Engineer: The target is an HTH marR-type domain-containing protein from Latilactobacillus fuchuensis.

Target sequence: MVNQLEKMISIYNRMIREYLNRELRPYNLSESNFYYVLFICDQPGISQKQLLHQLFRQQSIVTKAVNYLIKNDWIEMVIDPNDKRQRLLYPTEHAKAVYPAIKKIAMAGSDYAQTGLTPTETETLNHLVEKAVKHLAPPDQSFE

Starting minibinder: DPDDYELRGLTDAQIMARLRRRLRALRNAYRNLRAHGLDAEPAAIEFRKLLRKYRRYRALRRRR

Computed backbone of the complex, before any changes:
């Protein structure tokens, strides 16, 4: 009743994260860090600031994920020689090699999340959740 | 060139060490994917490409 939406969303999210973690384990990645590899492969040289903005995550969470990915040879961080405040992120050859496989896992995670829903129901759910997120987000935040 | 950006300002020894670390990471990824019965060929392809780059840098270093 009162908390049924929050409870069901929490359970739903946990099930999706557990699915992703199982599929990502052979790649030594997790649901908490693999999207960064995807974003950086798609946008080599993206700044850590730009990445933080696109992911709508706390800075400490992003920093922890980026540090893990550097330590495990997924990405490289380079200080921009023209602006020493800019930290630019590049994928390694390791990331490029497995990018198609982890992109397929992301797509399979989307399919898993839609289990038991029609395409119309999925579209409606996506729309309603997006609408709610937009109303809860700070006015200066963009989800493009 | 974005691929060369992360190597700017490094000595030849530092560049060679970074390339060796990347080669090791690819070899480890290849072995791990094989151990899980997953497609390891993309890692093998990237390893061969990087090995050619490493050998090219090593050859240029010897000529200088």
């Amino acid at each position: 009743m009162v908390n049924q939406l929050e409870k069901m969303i929490s359970i739903y999210n946990r099930m999706i994260r557990e699915y992703l973690n199982r599929e990502l384990r052979p790649y030594n990645l997790s649901e908490s860090n693999f999207y960064y590899v995807l974003f950086i492969c798609d946008q080599p040289g993206i700044s850590q600031k730009q990445l933080l903005h696109q992911l709508f995550r706390q800075q400490s969470i992003v920093t922890k994920a980026v540090n893990y990915l550097i330590k495990n040879d997924w990405i490289e961080m380079v200080i921009d020689p023209n602006d020493k405040r800019q930290r630019l992120l590049y994928p390694t050859e390791h990331a490029k090699a497995v990018y198609p496989a982890i992109k397929k896992i992301a797509m399979a995670g989307s399919d898993y999340a839609q289990t038991g829903l029609t395409p119309t129901e999925t579209e409606t759910l996506n729309h309603l959740v997006e609408k709610a997120v937009k109303h809860l987000a700070p006015p200066d935040q963009s989800f493009e | 060139d974005p691929d060369d950006y992360e190597l700017r300002g490094l000595t030849d020894a530092q560049i060679m060490a970074r390339l060796r670390r990347r080669l090791r990471a690819l070899r480890n990824a290849y072995r791990n994917l094989r151990a899980h019965g997953l497609d390891a060929e993309p890692a093998a392809i990237e390893f061969r490409k990087l090995l050619r780059k490493y050998r090219r840098y090593r050859a240029l270093r010897r000529r200088r």

Analyst: All structures here are computed, and each change in binding reflects how a prediction model rates the mutant's interface, with nothing measured.

Engineer: With the starting design as the reference, what does A43Q do? This alanine in the binder's third helix just grazes target A97.

Analyst: It ranks far worse, with no reliable placement on the target. Glutamine is longer and more polar, and may not suit this particular arrangement, though so faint an original contact explains little.

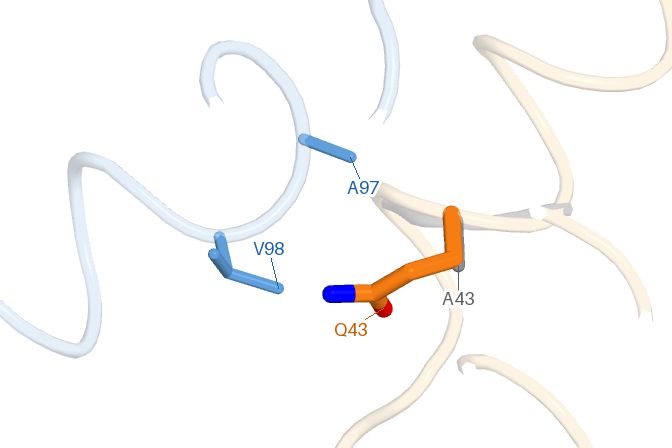
Binder mutation A43Q is overlaid on the reference pose near target A97 and V98, with the old side chain gray, the new one orange and target residues blue. These views use one predicted model apiece and draw its polar contacts as dashes; some don't hold up in repeat predictions, and the text doesn't count them.

Engineer: What about L26F? That leucine, in the binder's second helix, rests against target E93 and H94.

Analyst: Predicted binding is sharply reduced, and the docking becomes uncertain. A rigid ring may fit poorly where branched leucine meets the target helix.

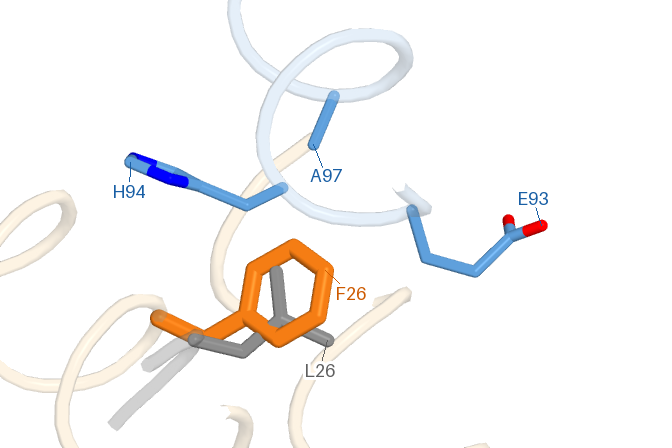
Binder mutation L26F is shown with target E93, H94 and A97.

Engineer: And L26Y, replacing the same leucine against target E93 and H94?

Analyst: It also ranks far worse, without a dependable pose. The hydroxyl offers hydrogen bonding but brings no rescue, suggesting that aromatic bulk is the shared problem.

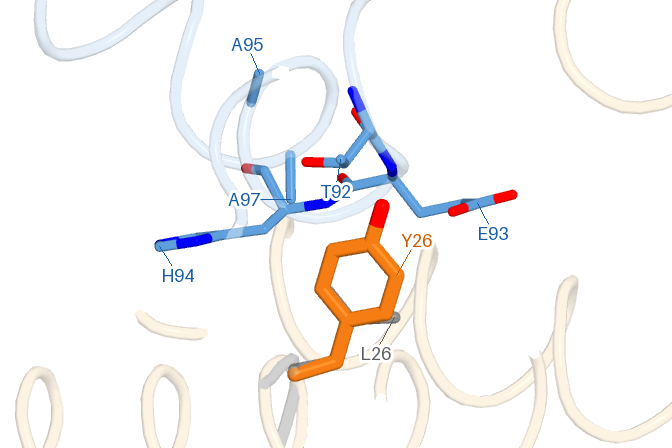
Binder mutation L26Y is overlaid on the reference pose near target E93, H94 and A97.

Engineer: Take R22Y+A29S, both in the second helix. Binder R22 forms salt bridges with target E76 and E93, and binder A29 lies against target H94.

Analyst: The pair is predicted to be strongly deleterious, leaving no clear binding mode. Tyrosine gives up the positive charge, while serine adds polarity at a packing contact. Either could be responsible.

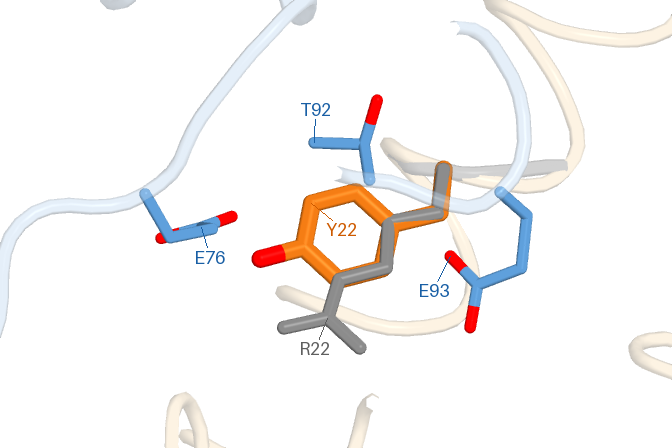
Binder mutation R22Y is overlaid on the reference pose near target E76, T92 and E93.

Engineer: How does L38F fare? This leucine sits in the loop between the binder's second and third helices, touching target P26 and Y27.

Analyst: It is predicted to bind worse, and its position on the target is unresolved. Phenylalanine is still hydrophobic, so its size or flat shape is the likelier difficulty.

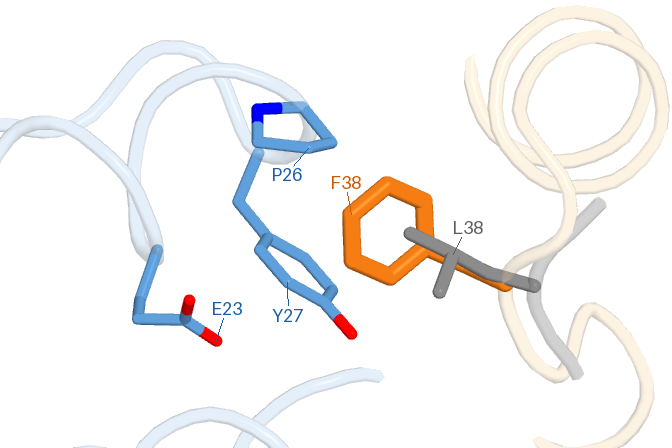
Binder mutation L38F is overlaid on the reference pose near target E23, P26 and Y27.

Engineer: Back at the binder alanine that brushes target A97, what happens with A43Y?

Analyst: The mutant ranks far worse and has no trustworthy pose. A large ring could crowd the neighboring target helix in this arrangement.

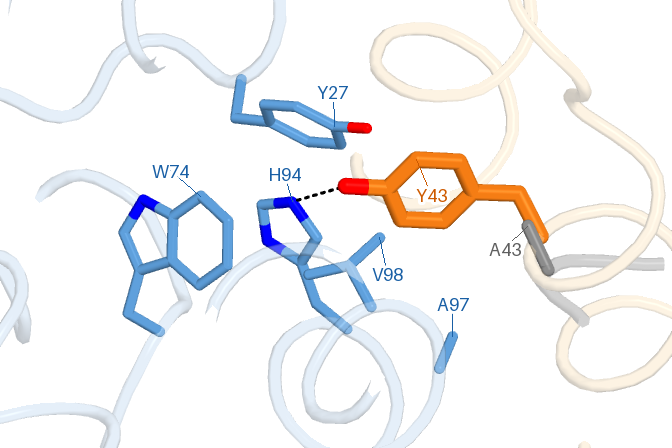
Binder mutation A43Y is shown with target Y27, W74, H94, A97 and V98.

Engineer: Next door is P42M. The binder's proline, early in the third helix, contacts target A97.

Analyst: Predicted binding is greatly reduced, with no convincing complex. Proline restricts the backbone and makes a compact contact, and flexible methionine may lose both advantages.

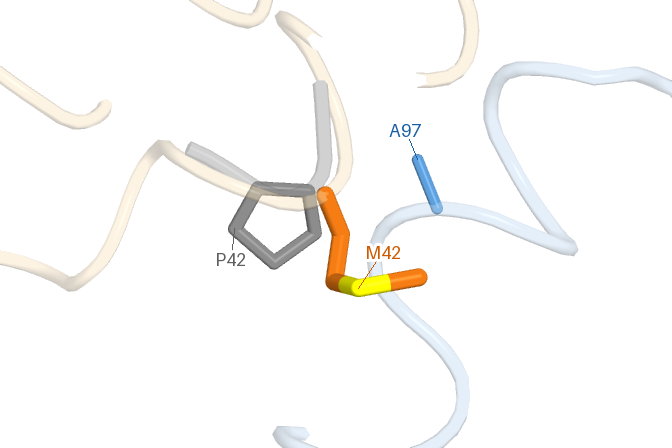
Binder mutation P42M is overlaid on the reference pose beside target A97.

Engineer: What of N32L? This asparagine in the binder's second helix hydrogen-bonds to the backbone of target P26.

Analyst: It is predicted to bind much worse, and no pose is well supported. Leucine is similar in size, but its side chain cannot hydrogen-bond, so the amide probably helps position the helix.

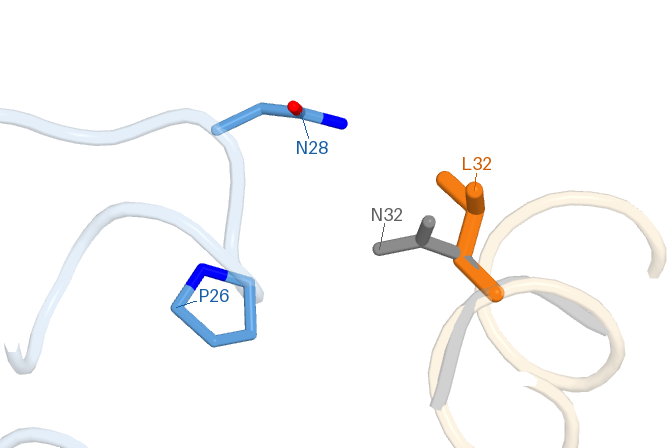
Binder mutation N32L is overlaid on the reference pose near target P26 and N28.

Engineer: And A43K, at the binder's light contact with target A97?

Analyst: That ranks far worse, again with uncertain docking. Glutamine, tyrosine and lysine differ chemically but all exceed alanine in size, so room may be limited in the starting pose.

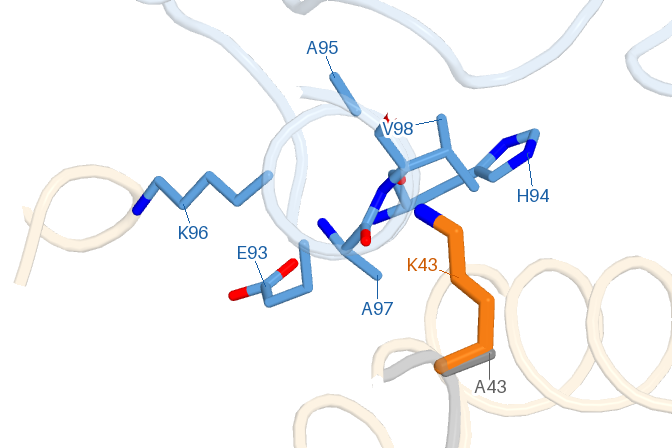
Binder mutation A43K is overlaid on the reference pose near target E93, H94, A97 and V98.

Engineer: Consider R22K+H36F. Binder R22 pairs with target E76 and E93, while H36, late in the second helix, leans on target P26.

Analyst: Together they are predicted to be highly deleterious, and the placement is unclear. Lysine keeps the charge but lacks arginine's broad hydrogen-bonding group, and phenylalanine loses histidine's polarity. Their effects cannot be separated.

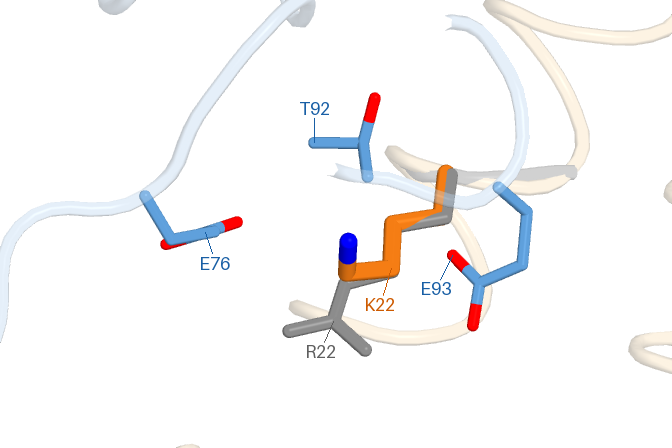
Binder mutation R22K is overlaid on the reference pose near target E76, T92 and E93.

Engineer: What does L38N do to the binder loop's contact with target P26 and Y27?

Analyst: Predicted binding is reduced, with no firm pose. Polar asparagine is probably a poor partner for those rings. Taken with L38F, this suggests a preference for an aliphatic side chain.

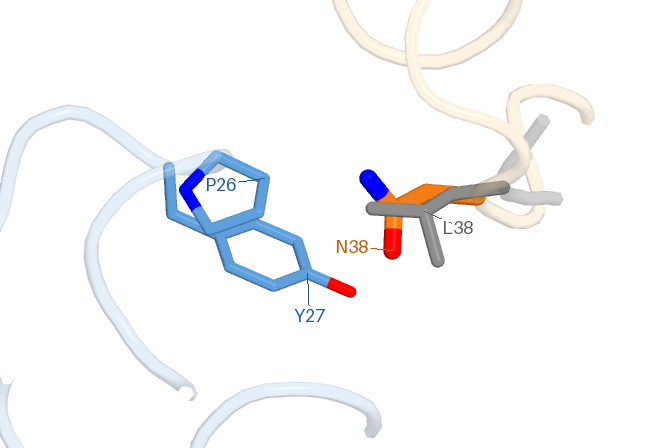
Binder mutation L38N is overlaid on the reference pose near target P26 and Y27.

Engineer: In the binder's first helix, Y5 lies against target Y90. How does Y5F compare?

Analyst: It ranks worse and is not reliably docked. Only the hydroxyl is removed, which suggests that group matters, although the ring contact doesn't explain why.

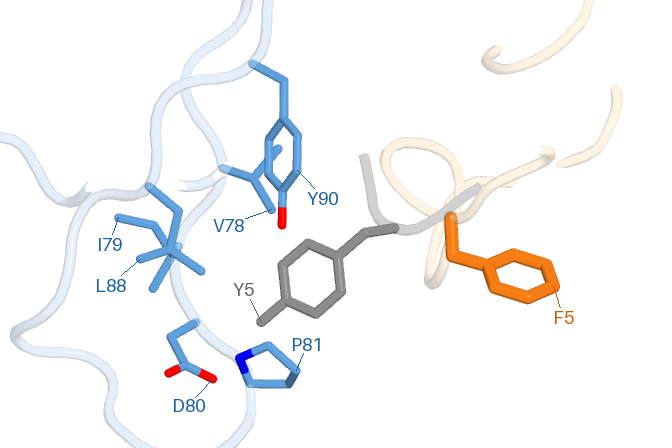
Binder mutation Y5F is overlaid on the reference pose near target V78, L88 and Y90.

Engineer: And P2K? This proline near the binder's N-terminus has no consistent target contact.

Analyst: It is predicted to be neutral. The pose shifts and the lysine settles against target E76, but that contact brings no evident gain. The starting design remains the reference.

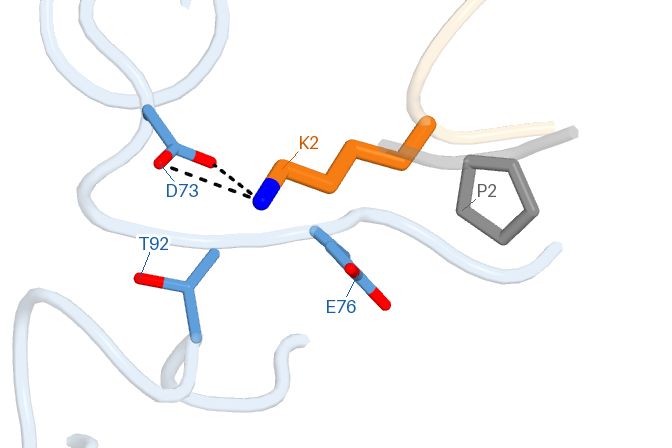
Binder mutation P2K is shown near target D73, E76 and T92, with the old binder overlaid on the new pose.

Engineer: Now R21T+E46L. Binder R21, in the second helix, hydrogen-bonds to the backbone of target K71 and lies against target D73 in a salt bridge. Binder E46, in the third helix, touches target A97.

Analyst: Predicted binding is improved, and this becomes the reference. The binder shifts, with T21 skimming target K71 and L46 packing against target E93 and H94. Binder R22 trades target E93 for D73, and binder E6 comes against target E76. Binder R18 loses its salt bridge to E76, and binder A25 leaves D73.

Leucine may help by replacing an acid near the target's acidic E93 with a nonpolar surface, while the shorter threonine may let R22 reach D73. Neither mutation can be credited alone.

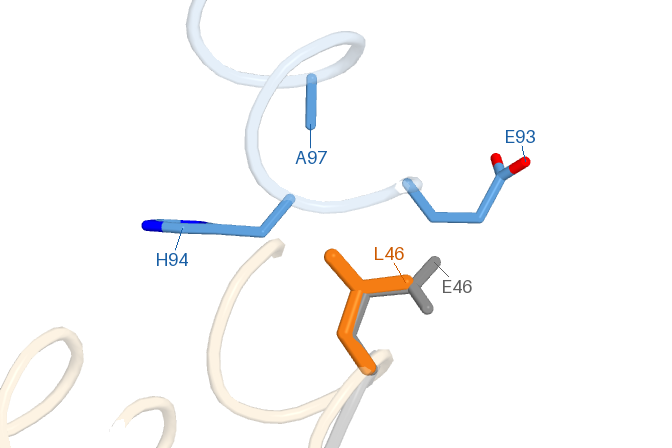
Binder mutation E46L is shown near target E93, H94 and A97, with the old binder overlaid on the new pose.

Engineer: On that reference, what about A29F+H36N? Binder A29 lightly touches target N28 and H94, and binder H36 rests on target P26.

Analyst: The mutant ranks far worse, lacking a credible pose. Phenylalanine may crowd the interface, or asparagine may cover the proline less well than histidine does.

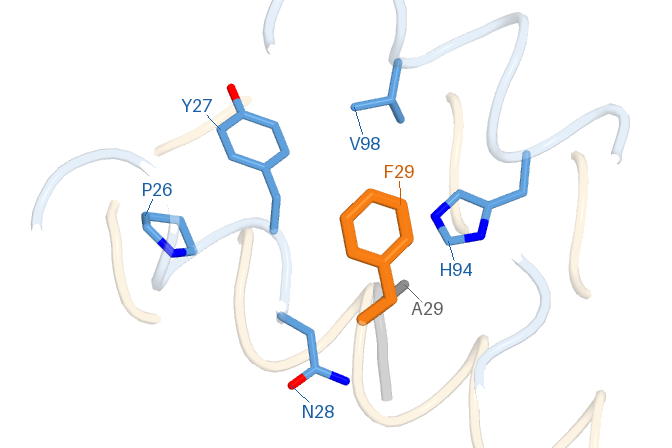
Binder mutation A29F is shown with target P26, Y27, N28, H94 and V98.

Engineer: How does A43Q fare in this background, where the binder's alanine has no regular target contact?

Analyst: It is predicted to bind far better and is carried forward. Q43 lies against target H94 and hydrogen-bonds to it. The same mutation ranked far worse in the starting design, so the shift accompanying R21T+E46L probably gives the amide room and a reachable partner.

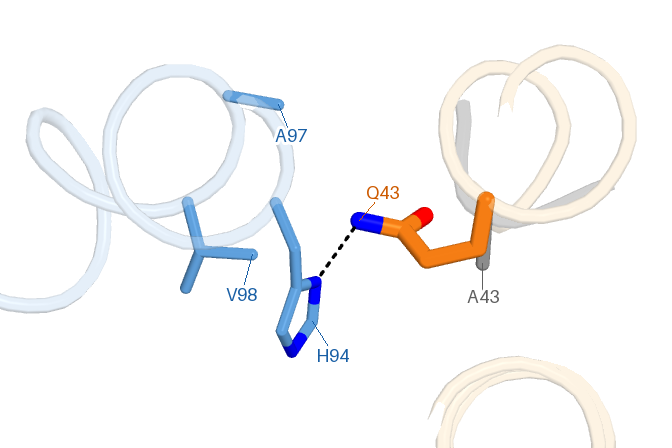
Binder mutation A43Q is shown with target H94, A97 and V98.

Engineer: What about R8Q+L38I? Binder R8, in the first helix, makes no lasting target contact, and binder L38 covers target P26 and Y27.

Analyst: Predicted binding is essentially unchanged, so the reference stays. Q8 finds no steady partner either, and I38 keeps the leucine's contacts, consistent with an aliphatic side chain suiting that patch.

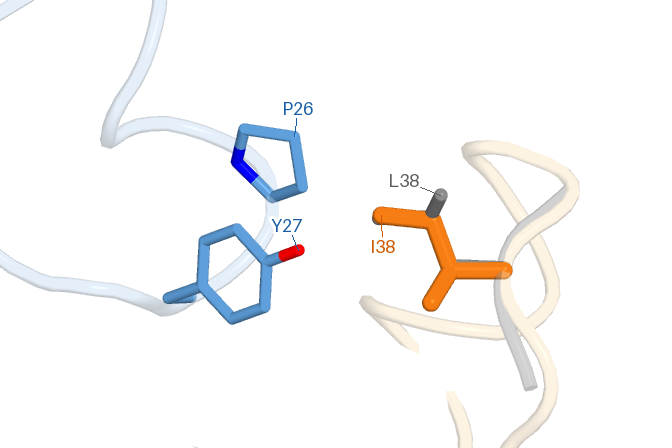
Binder mutation L38I is shown with target P26 and Y27.

Engineer: And E6K? This glutamate in the binder's first helix sits against target E76, another negative charge.

Analyst: It is predicted to be beneficial and joins the reference. K6 itself has no persistent target contact, so relief of repulsion is the likely reason. Binder Y5 moves from target V78 to pack against and hydrogen-bond with E76, while binder R8 takes up contact with V78.

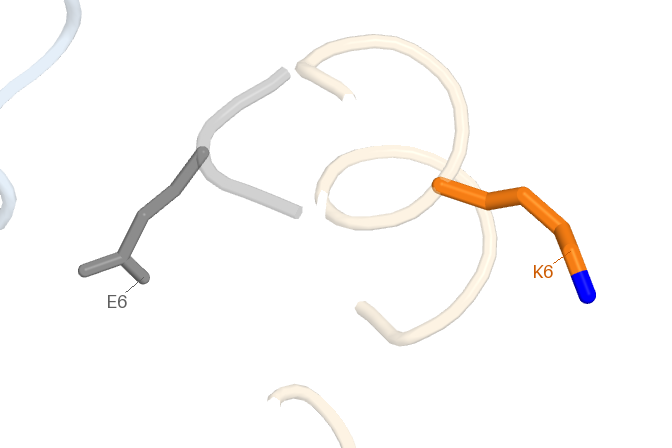
Binder mutation E6K is shown with the old binder overlaid on the new pose and no target residue close enough to draw.

Engineer: What does L33I do? This leucine in the binder's second helix contacts target Y27.

Analyst: It ranks about the same and is not kept. Isoleucine preserves the contact with Y27. Elsewhere, binder P2 meets target Y90 and binder R18 hydrogen-bonds to the backbone of target I75, but binder D3 approaches the like charge of target E76.

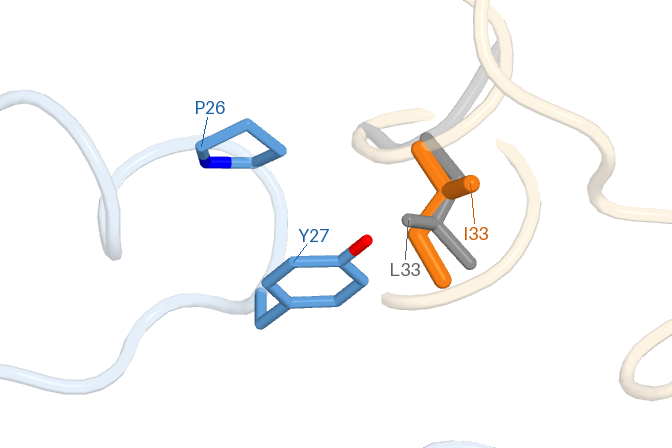
Binder mutation L33I is shown with target P26 and Y27.

Engineer: Which design is best overall?

Analyst: The one carrying E6K+R21T+A43Q+E46L. It ranks far better than the start and has a confidently predicted interface.

Final sequence: DPDDYKLRGLTDAQIMARLRTRLRALRNAYRNLRAHGLDAEPQAILFRKLLRKYRRYRALRRRR

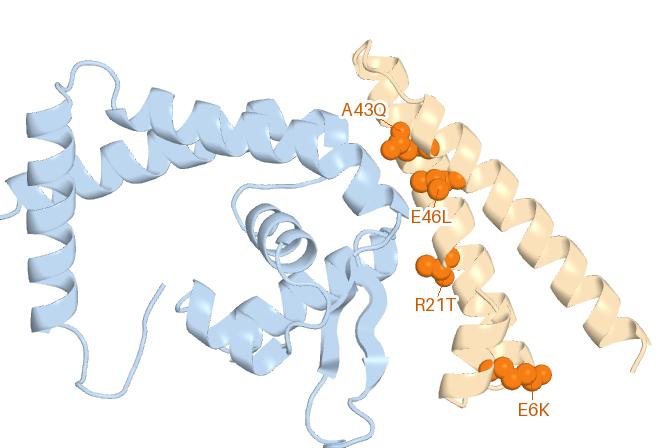
The final complex has the target in pale blue, the binder in pale orange and the side chains that differ from the start as orange spheres.

Engineer: So what does this target want from a binder?

Analyst: The predictions favor positive charges and hydrogen-bond donors around target D73 and E76. In the final design, binder R22 forms salt bridges with both, while binder R8 and R18 pair with E76 and binder Y5 hydrogen-bonds to it. An acid at binder position 6 is best avoided.

At target P26 and Y27, they favor leucine or isoleucine at binder positions 33 and 38. Binder N32 supplies an amide for the backbone of target R25 and P26, and binder H36 rests on P26, though it was never changed alone.

Around target E93 and H94, they favor leucines at binder positions 26 and 46 and a hydrogen-bonding glutamine at 43. That glutamine is predicted to help only once R21T+E46L is present, so the three belong together.

In the starting pose, the predictions disfavor aromatic rings at binder positions 26, 38 and 43, lysine at 43, asparagine at 38, and losing the Y5 hydroxyl, the N32 amide or the P42 ring. As A43Q shows, such preferences can change when the binder shifts.